# Fitting a minibinder to a Nocardioides DUF402 protein

The surface covered by this 64-residue minibinder lies on a DUF402 domain-containing protein from Nocardioides. It takes in an exposed strand edge, nearby aromatic side chains and an acidic stretch leading into a helix.

Target sequence: MRPAPGQPVRIETTKWGERPHWRMAGVHLGADEHGDWVGVPRGTHHARPGAAFVSEVDTVTLLPVATAQWWVATFHAPGTWASVYVDITTPPRWLAGPDGPVVTAVDLDLDVVRRADGSDYVDDEDEFAEHRVRYAYPPEVVAAARASCDAVHAAVAARRAPYDGSAEVWLERLAQPG

Starting binder: MKMTLEEFKELGRKLGKQVQYIIDPEINDPDNPDEDKIKAEIKIGLNKSYVLDPETKEVEFVER

Here is the predicted structure of the unmutated complex.
């Protein structure tokens, strides 16, 4: 079930094999042709087994549920280590949770990052190489993850939508009172 | 090598890496972590990290 605008939600990723990964609370801001946009205000606790942080700036996370893309993209307000952080994942999906809607995806290790200075890179290739063997990713999952990573990296580098500044309206919506 | 937490966060920004806190449930309250008492980490590879001890302000490169 897709949440309504304004509805509290959770983002809960896993690693392969239903292993818990990052979890945080957010608010559904609405949807466009790129997917569902979830706001995560500055000060939100993010946790996974063994690690935590508190977000230093507002972020909005784009979840391509309807288009079943193999990524989850987070866009940061200015003032922190990155402007764009894209996790390569299985297609995200909404589930009903005990405290309202939860969007889930399996994190497949690879990430595409745009740093605050505007440079970009692919992160965690070594983790992907290790985990695909350790967890025995199916070949079609490996291929989809790599294809998604390459396509996302090209789009981020070229500043193609939604990496062209389109997220700004969603960050502005998150910042509004009420 | 010694750093404050703010200098360590600046290192993370320069590297383009998230600074995270290492949660050990036997030592830390995961619901209310005290940044002044929790080690901070910048992961730079599969088994490679810089780790800041907030009390000594020592930064250590850790592999494995």
């Amino acid at each position: 079930m897709r949440p309504a605008p304004g509805q509290p939600v959770r983002i809960e990723t896993t690693k392969w094999g239903e292993r818990p990964h990052w979890r945080m609370a957010g608010v559904h801001l609405g949807a466009d042709e790129h997917g569902d946009w979830v706001g995560v205000p500055r000060g939100t606790h993010h946790a996974r087994p063994g690690a935590a942080f508190v977000s230093e700036v507002d972020t909005v996370t784009l979840l391509p549920v309807a288009t079943a893309q193999w990524w989850v993209a987070t866009f940061h307000a200015p003032g922190t280590w990155a402007s764009v952080y894209v996790d390569i994942t299985t297609p995200p999906r909404w589930l009903a949770g005990p405290d309202g809607p939860v969007v889930t995806a399996v994190d497949l290790d690879l990430d595409v990052v745009r740093r605050a200075d505007g440079s970009d890179y692919v992160d965690d290739e070594d983790e992907f190489a290790e985990h695909r063997v350790r967890y025995a990713y199916p070949p079609e999952v490996v291929a989809a993850a790599r294809a998604s990573c390459d396509a996302v990296h090209a789009a981020v580098a070229a500043r193609r939508a939604p990496y062209d500044g389109s997220a700004e309206v969603w960050l502005e919506r998150l910042a509004q009172p009420g | 090598m010694k750093m404050t937490l703010e200098e360590f966060k600046e290192l993370g920004r320069k590297l383009g890496k998230q600074v995270q806190y290492i949660i050990d449930p036997e030592i830390n309250d995961p619901d209310n972590p005290d940044e002044d008492k929790i080690k901070a980490e910048i992961k730079i590879g599969l088994n490679k990290s810089y780790v800041l001890d907030p009390e000594t302000k020592e930064v250590e490169f850790v592999e494995r």

All structures here are predicted, and each effect comes from a model's assessment of the interface, not from measurement.

At the start, the binder's Y21 and I23 make backbone hydrogen bonds with the target's A52 and G50. On either side, binder R13 and Q18 lie against target W81, and binder L46 against target D126, E127 and E130.

## K to R at position 17, Q to V at position 20, Y to F at position 21

With these substitutions the binder is more likely to bind, by the model. In its loop, R17 keeps the lysine's salt bridge to target D123. On the first strand, V20 retains contact with target W22 and adds A51, while F21 preserves the backbone bond to A52 but loses packing against F53.

Valine favors strands and suits a nonpolar patch, which may help, though the credit cannot be divided. This mutant becomes the running best.

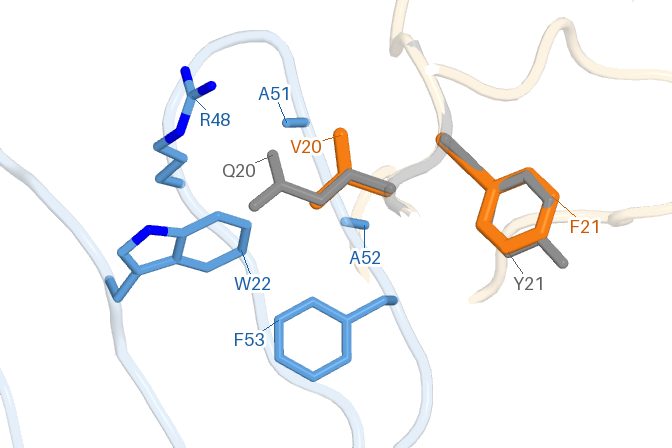
Q to V at position 20 and Y to F at position 21 near target W22, A51, A52 and F53, with old side chains gray, new ones orange and target residues blue. Throughout, dashed lines are the polar contacts of just the one model drawn; the discussion ignores those that don't recur across predictions.

## G to I at position 16, P to V at position 30, G to A at position 45

This mutant is far less likely to bind, and the model cannot place it reliably. Previously, the binder's loop residue G16 hydrogen-bonded through its backbone to target Y121, loop residue P30 grazed A52, and G45 on the second strand grazed D126. Glycine allows backbone angles and close approaches that isoleucine resists, but any of these substitutions could be responsible.

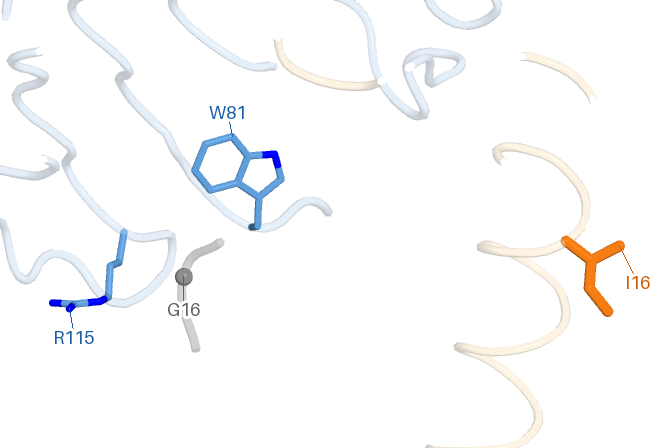
G to I at position 16, overlaid on the earlier design's pose, with target W81 and R115.

## L to K at position 46

Lysine in this binder loop leaves the predicted likelihood of binding about the same. It keeps leucine's backbone bond and packing with target D126, and trades E127 for packing and a salt bridge with E130. Elsewhere, binder L15 gains a backbone bond to target R115, and Q18 loses a hydrogen bond to W81.

An exposed salt bridge may barely repay the cost of shedding water. L46 stays.

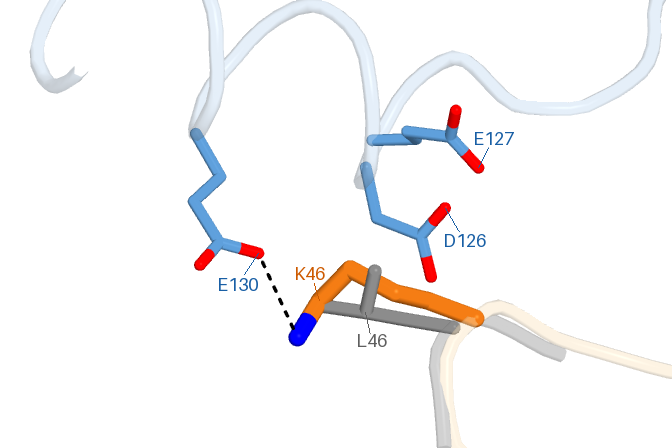
L to K at position 46 beside target D126, E127 and E130.

## R to K at position 17, D to E at position 31, K to P at position 39

These loop substitutions make binding much less likely by the model, which finds no dependable arrangement. In the running best, R17 pairs with target D123, D31 makes a backbone bond to H45, and K39 has no lasting target contact. Lysine at 17 reached D123 in the starting binder, so suspicion leans toward the longer E31 or the backbone restriction of P39.

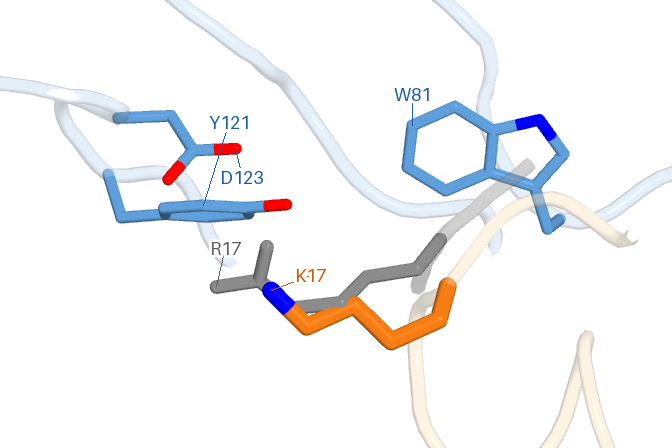
R to K at position 17 with target W81, Y121 and D123.

## Q to V at position 18, F to I at position 21, N to F at position 32

Predicted binding becomes far less likely, and the mutant's placement is uncertain. Before, the binder's loop residue Q18 lay against target F53 and W81, hydrogen-bonding to the latter. Strand residue F21 paired with A52, and loop residue N32 brushed H45. Valine may be too short to span the target's aromatic rings, though it is not tested alone.

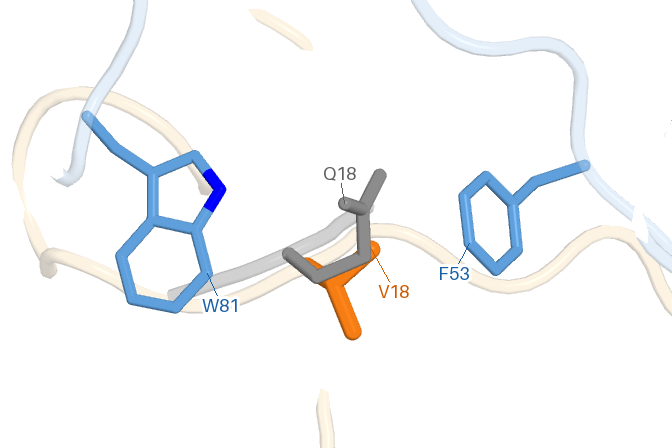
Q to V at position 18 beside target F53 and W81.

## P to F at position 33

Phenylalanine here makes the binder far more likely to bind, by the model. The proline in this loop only skimmed target H45, whereas the new ring settles against A52, F53 and V54. It probably buries nonpolar strand surface that proline could not reach.

Binder D31 also gains a salt bridge to target R23, while binder K43 loses its bridge to E127 and sits near the like-charged R48. F33 is carried forward in the new running best.

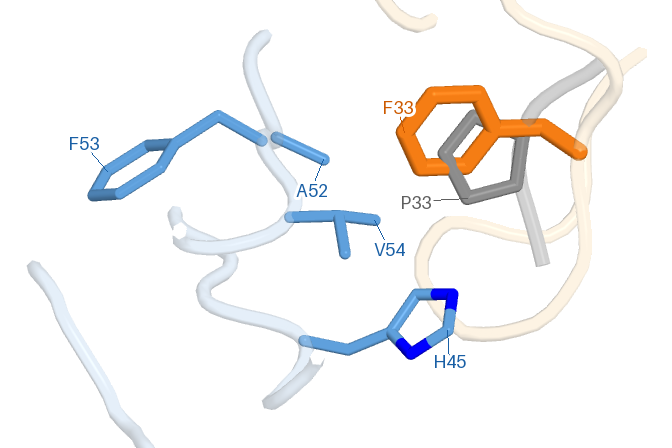
P to F at position 33 with target H45, A52, F53 and V54.

## V to I at position 20

The model finds this mutant about as likely to bind as the running best. On the binder's first strand, isoleucine still meets target W22 but gives up A51, and binder Q18 loses its hydrogen bond to W81. Either branched hydrophobic residue seems adequate, and V20 remains.

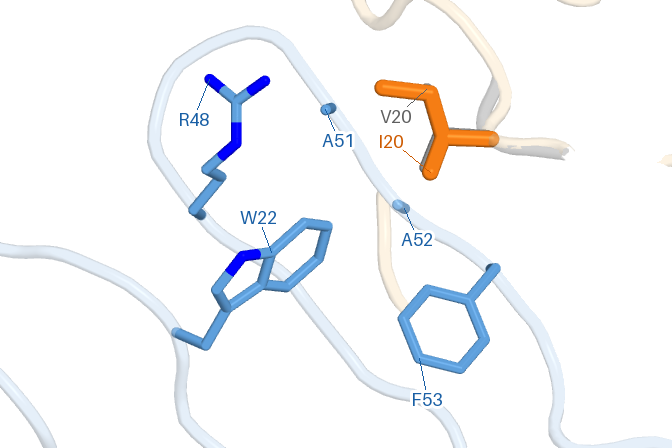
V to I at position 20 near target W22, A51 and F53.

## Q to R at position 18

Arginine in this binder loop makes little difference to the predicted chance of binding. It lies against target F53 and W81 as glutamine did, without the hydrogen bond, suggesting that reach matters more than that bond. Elsewhere, binder P30 meets target A47, and K43 leaves R48 to pair with E127. Q18 is retained.

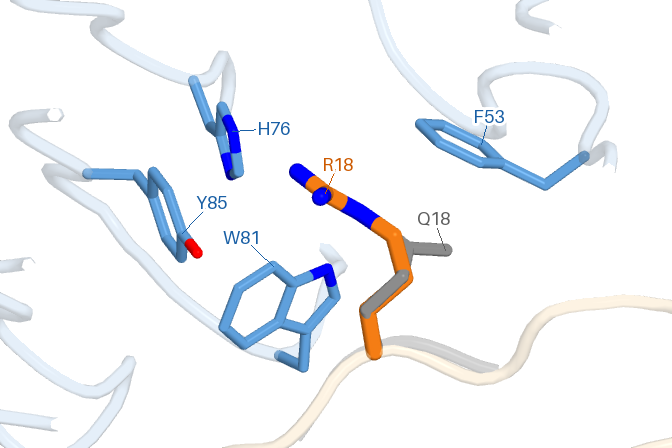
Q to R at position 18 among target F53, H76, W81 and Y85.

## I to V at position 22, F to V at position 33, E to A at position 35

Together these leave the binder far less likely to bind in the model. Strand position 22 only grazes target G50 with either side chain, and in the loop A35 loses glutamate's faint contact with V54. The largest loss is at 33, where valine merely brushes A52 in place of the ring's broad contact.

The binder's D31 bridge to target R23 also disappears. Losing the ring is the likeliest cause, given its effect when introduced alone.

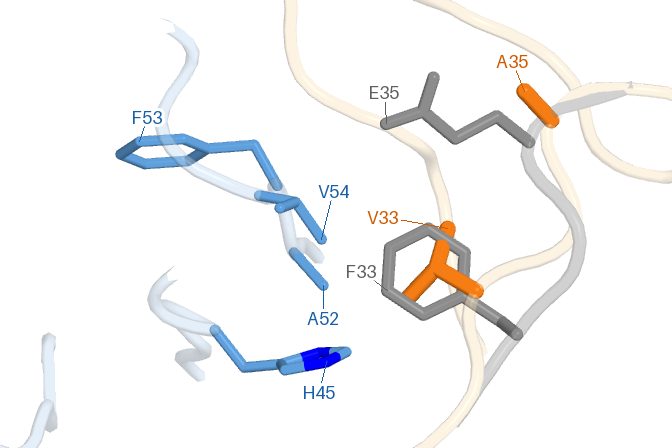
F to V at position 33 and E to A at position 35 with target A52, F53 and V54.

## K to Y at position 9

By the model, tyrosine in the binder's first helix leaves binding roughly as likely as before. It still rests against target E56 but cannot make lysine's salt bridge. That bridge appears dispensable, perhaps because binder R13 also pairs with E56. The running best is unchanged.

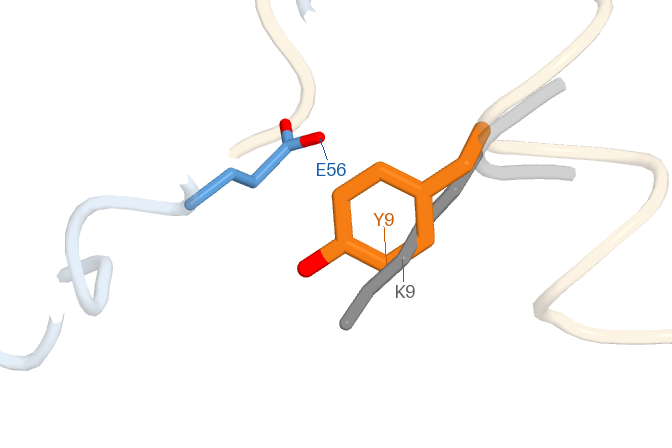
K to Y at position 9 next to target E56.

## F to L at position 21, I to L at position 23, L to Y at position 46

This combination is less likely to bind, according to the model. On the binder's strand, L21 keeps the backbone bond to target A52 but loses the F53 packing that F21 has in the running best. In the loops, L23 preserves the contacts with G50, A51 and A52, and Y46 adds E130 to leucine's partners.

Binder D31 loses its links to target R23 and H45. New bonds, from binder P30 to H45 and from K43 to D124 and E127, apparently do not compensate.

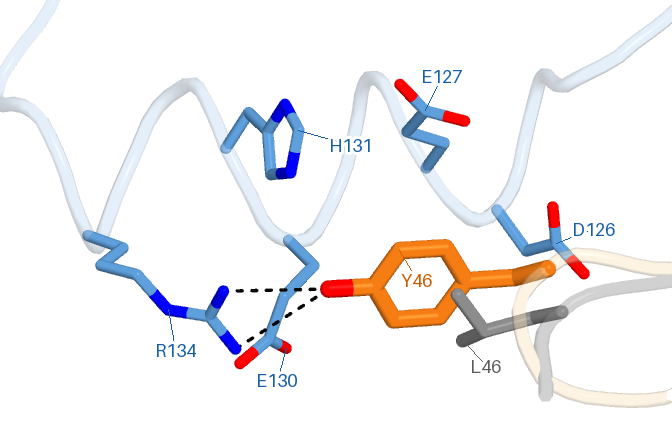
L to Y at position 46 near target D126, E127, E130 and R134.

## I to V at position 22

On its own, this strand substitution leaves the modelled likelihood of binding essentially unchanged. Both side chains only graze target G50, and binder K43 shifts from R48 to E127. This strengthens the case against V33 in the earlier combination, although A35 remains untested alone. I22 stays.

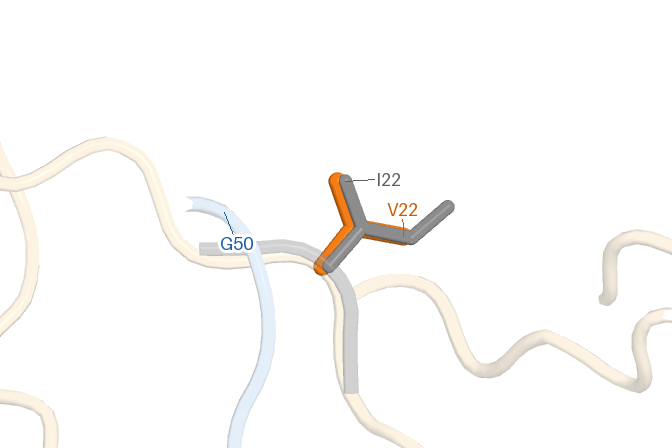
I to V at position 22 beside target G50.

## G to A at position 12, V to Q at position 20, P to T at position 30

The model rates this mutant much less likely to bind. Helix position 12 still only brushes target W81, strand residue Q20 keeps W22 but loses A51, and loop residue T30 retains proline's light contacts except with R23. The bonds from binder Q18 to target W81 and from D31 to R23 also go.

These modest changes do not fully explain the drop, and losing A51 cost little with isoleucine at 20. Polarity there or a looser loop may contribute.

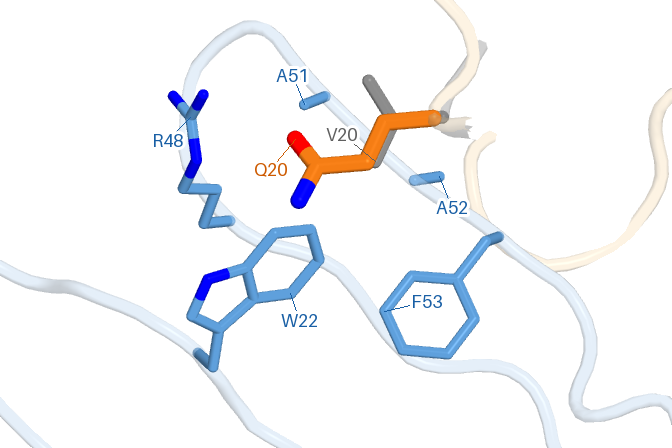
V to Q at position 20 with target W22, A51 and F53.

## R to M at position 13, G to W at position 16, F to L at position 21

Binding is far less likely for this mutant, which the model cannot dock convincingly. The binder's helical R13 had bridged to target E56 and lain against T80 and W81, while G16 and F21 made backbone bonds to Y121 and A52. Methionine removes the charge, and tryptophan may crowd the loop. Leucine at 21 allowed strand pairing earlier, so it seems an unlikely sole cause.

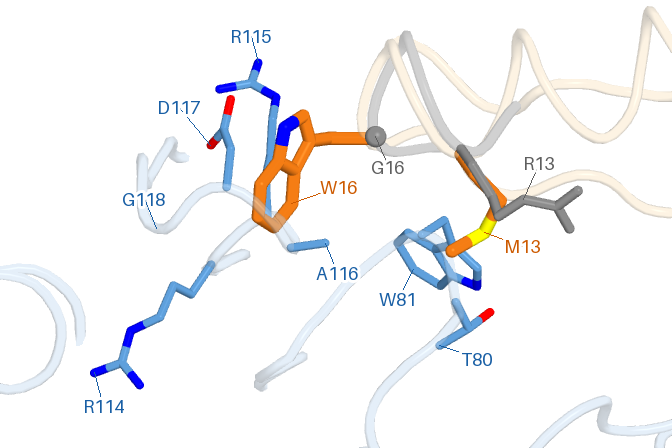
G to W at position 16 and R to M at position 13, overlaid on the earlier design's pose, with target T80, W81 and R115.

## V to M at position 19, I to Q at position 22, D to T at position 31

These substitutions lower the predicted likelihood of binding. The binder's loop position 19 and strand position 22 remain marginal, near target F53 and G50 respectively. In the loop, T31 keeps the backbone bond to target H45 but lacks the charge to pair with R23, and binder F33 slips off F53. Those losses plausibly account for the decline.

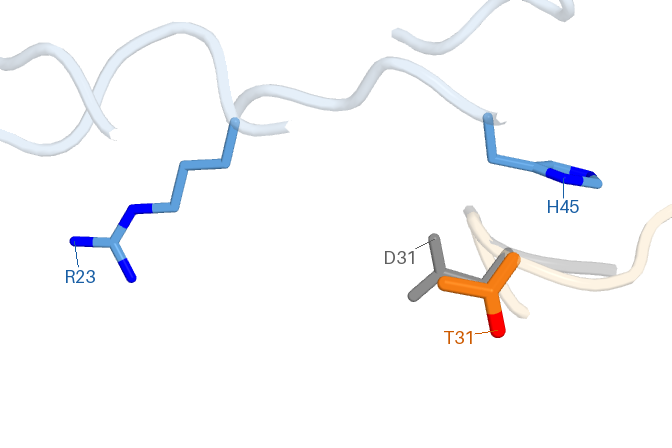
D to T at position 31 beside target R23 and H45.

## What this target wants from a binder

The best design overall carries R17, V20, F21 and F33. It has a confidently predicted interface and, by the model, is far more likely to bind than the start.

Final binder: MKMTLEEFKELGRKLGRQVVFIIDPEINDPDNFDEDKIKAEIKIGLNKSYVLDPETKEVEFVER

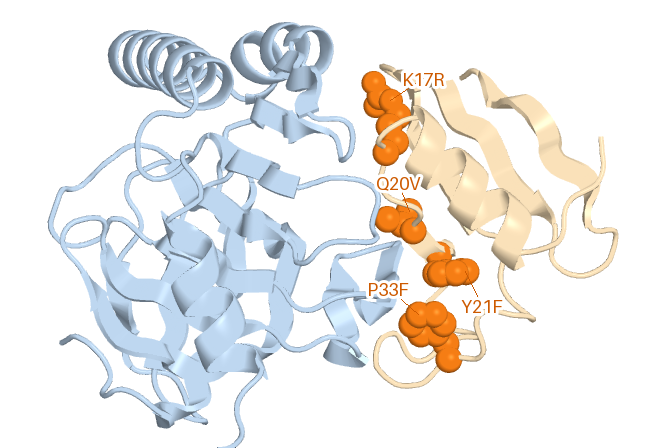
The final complex, with the target pale blue, the binder pale orange and side chains that differ from the start as orange spheres.

The predictions favor backbone pairing from binder positions 21 and 23 to target A52 and G50, flanked by nonpolar packing. The clearest preference is for a large ring at 33, covering target A52, F53 and V54. Valine or isoleucine suits 20, against target W22, and glutamine or arginine suits 18, against F53 and W81. An aromatic residue at 21 looks preferable, though that evidence comes from combined substitutions.

Around this core, the favored design pairs binder R13 with target E56, R17 with D123, and D31 with R23. Every mutant that loses this last bridge fares worse, although each carries several substitutions. Positions 9, 22 and 46 tolerate the single substitutions tried.

The predictions argue against shrinking F33 and, more tentatively, against adding bulk at G16 or replacing P30 or D31.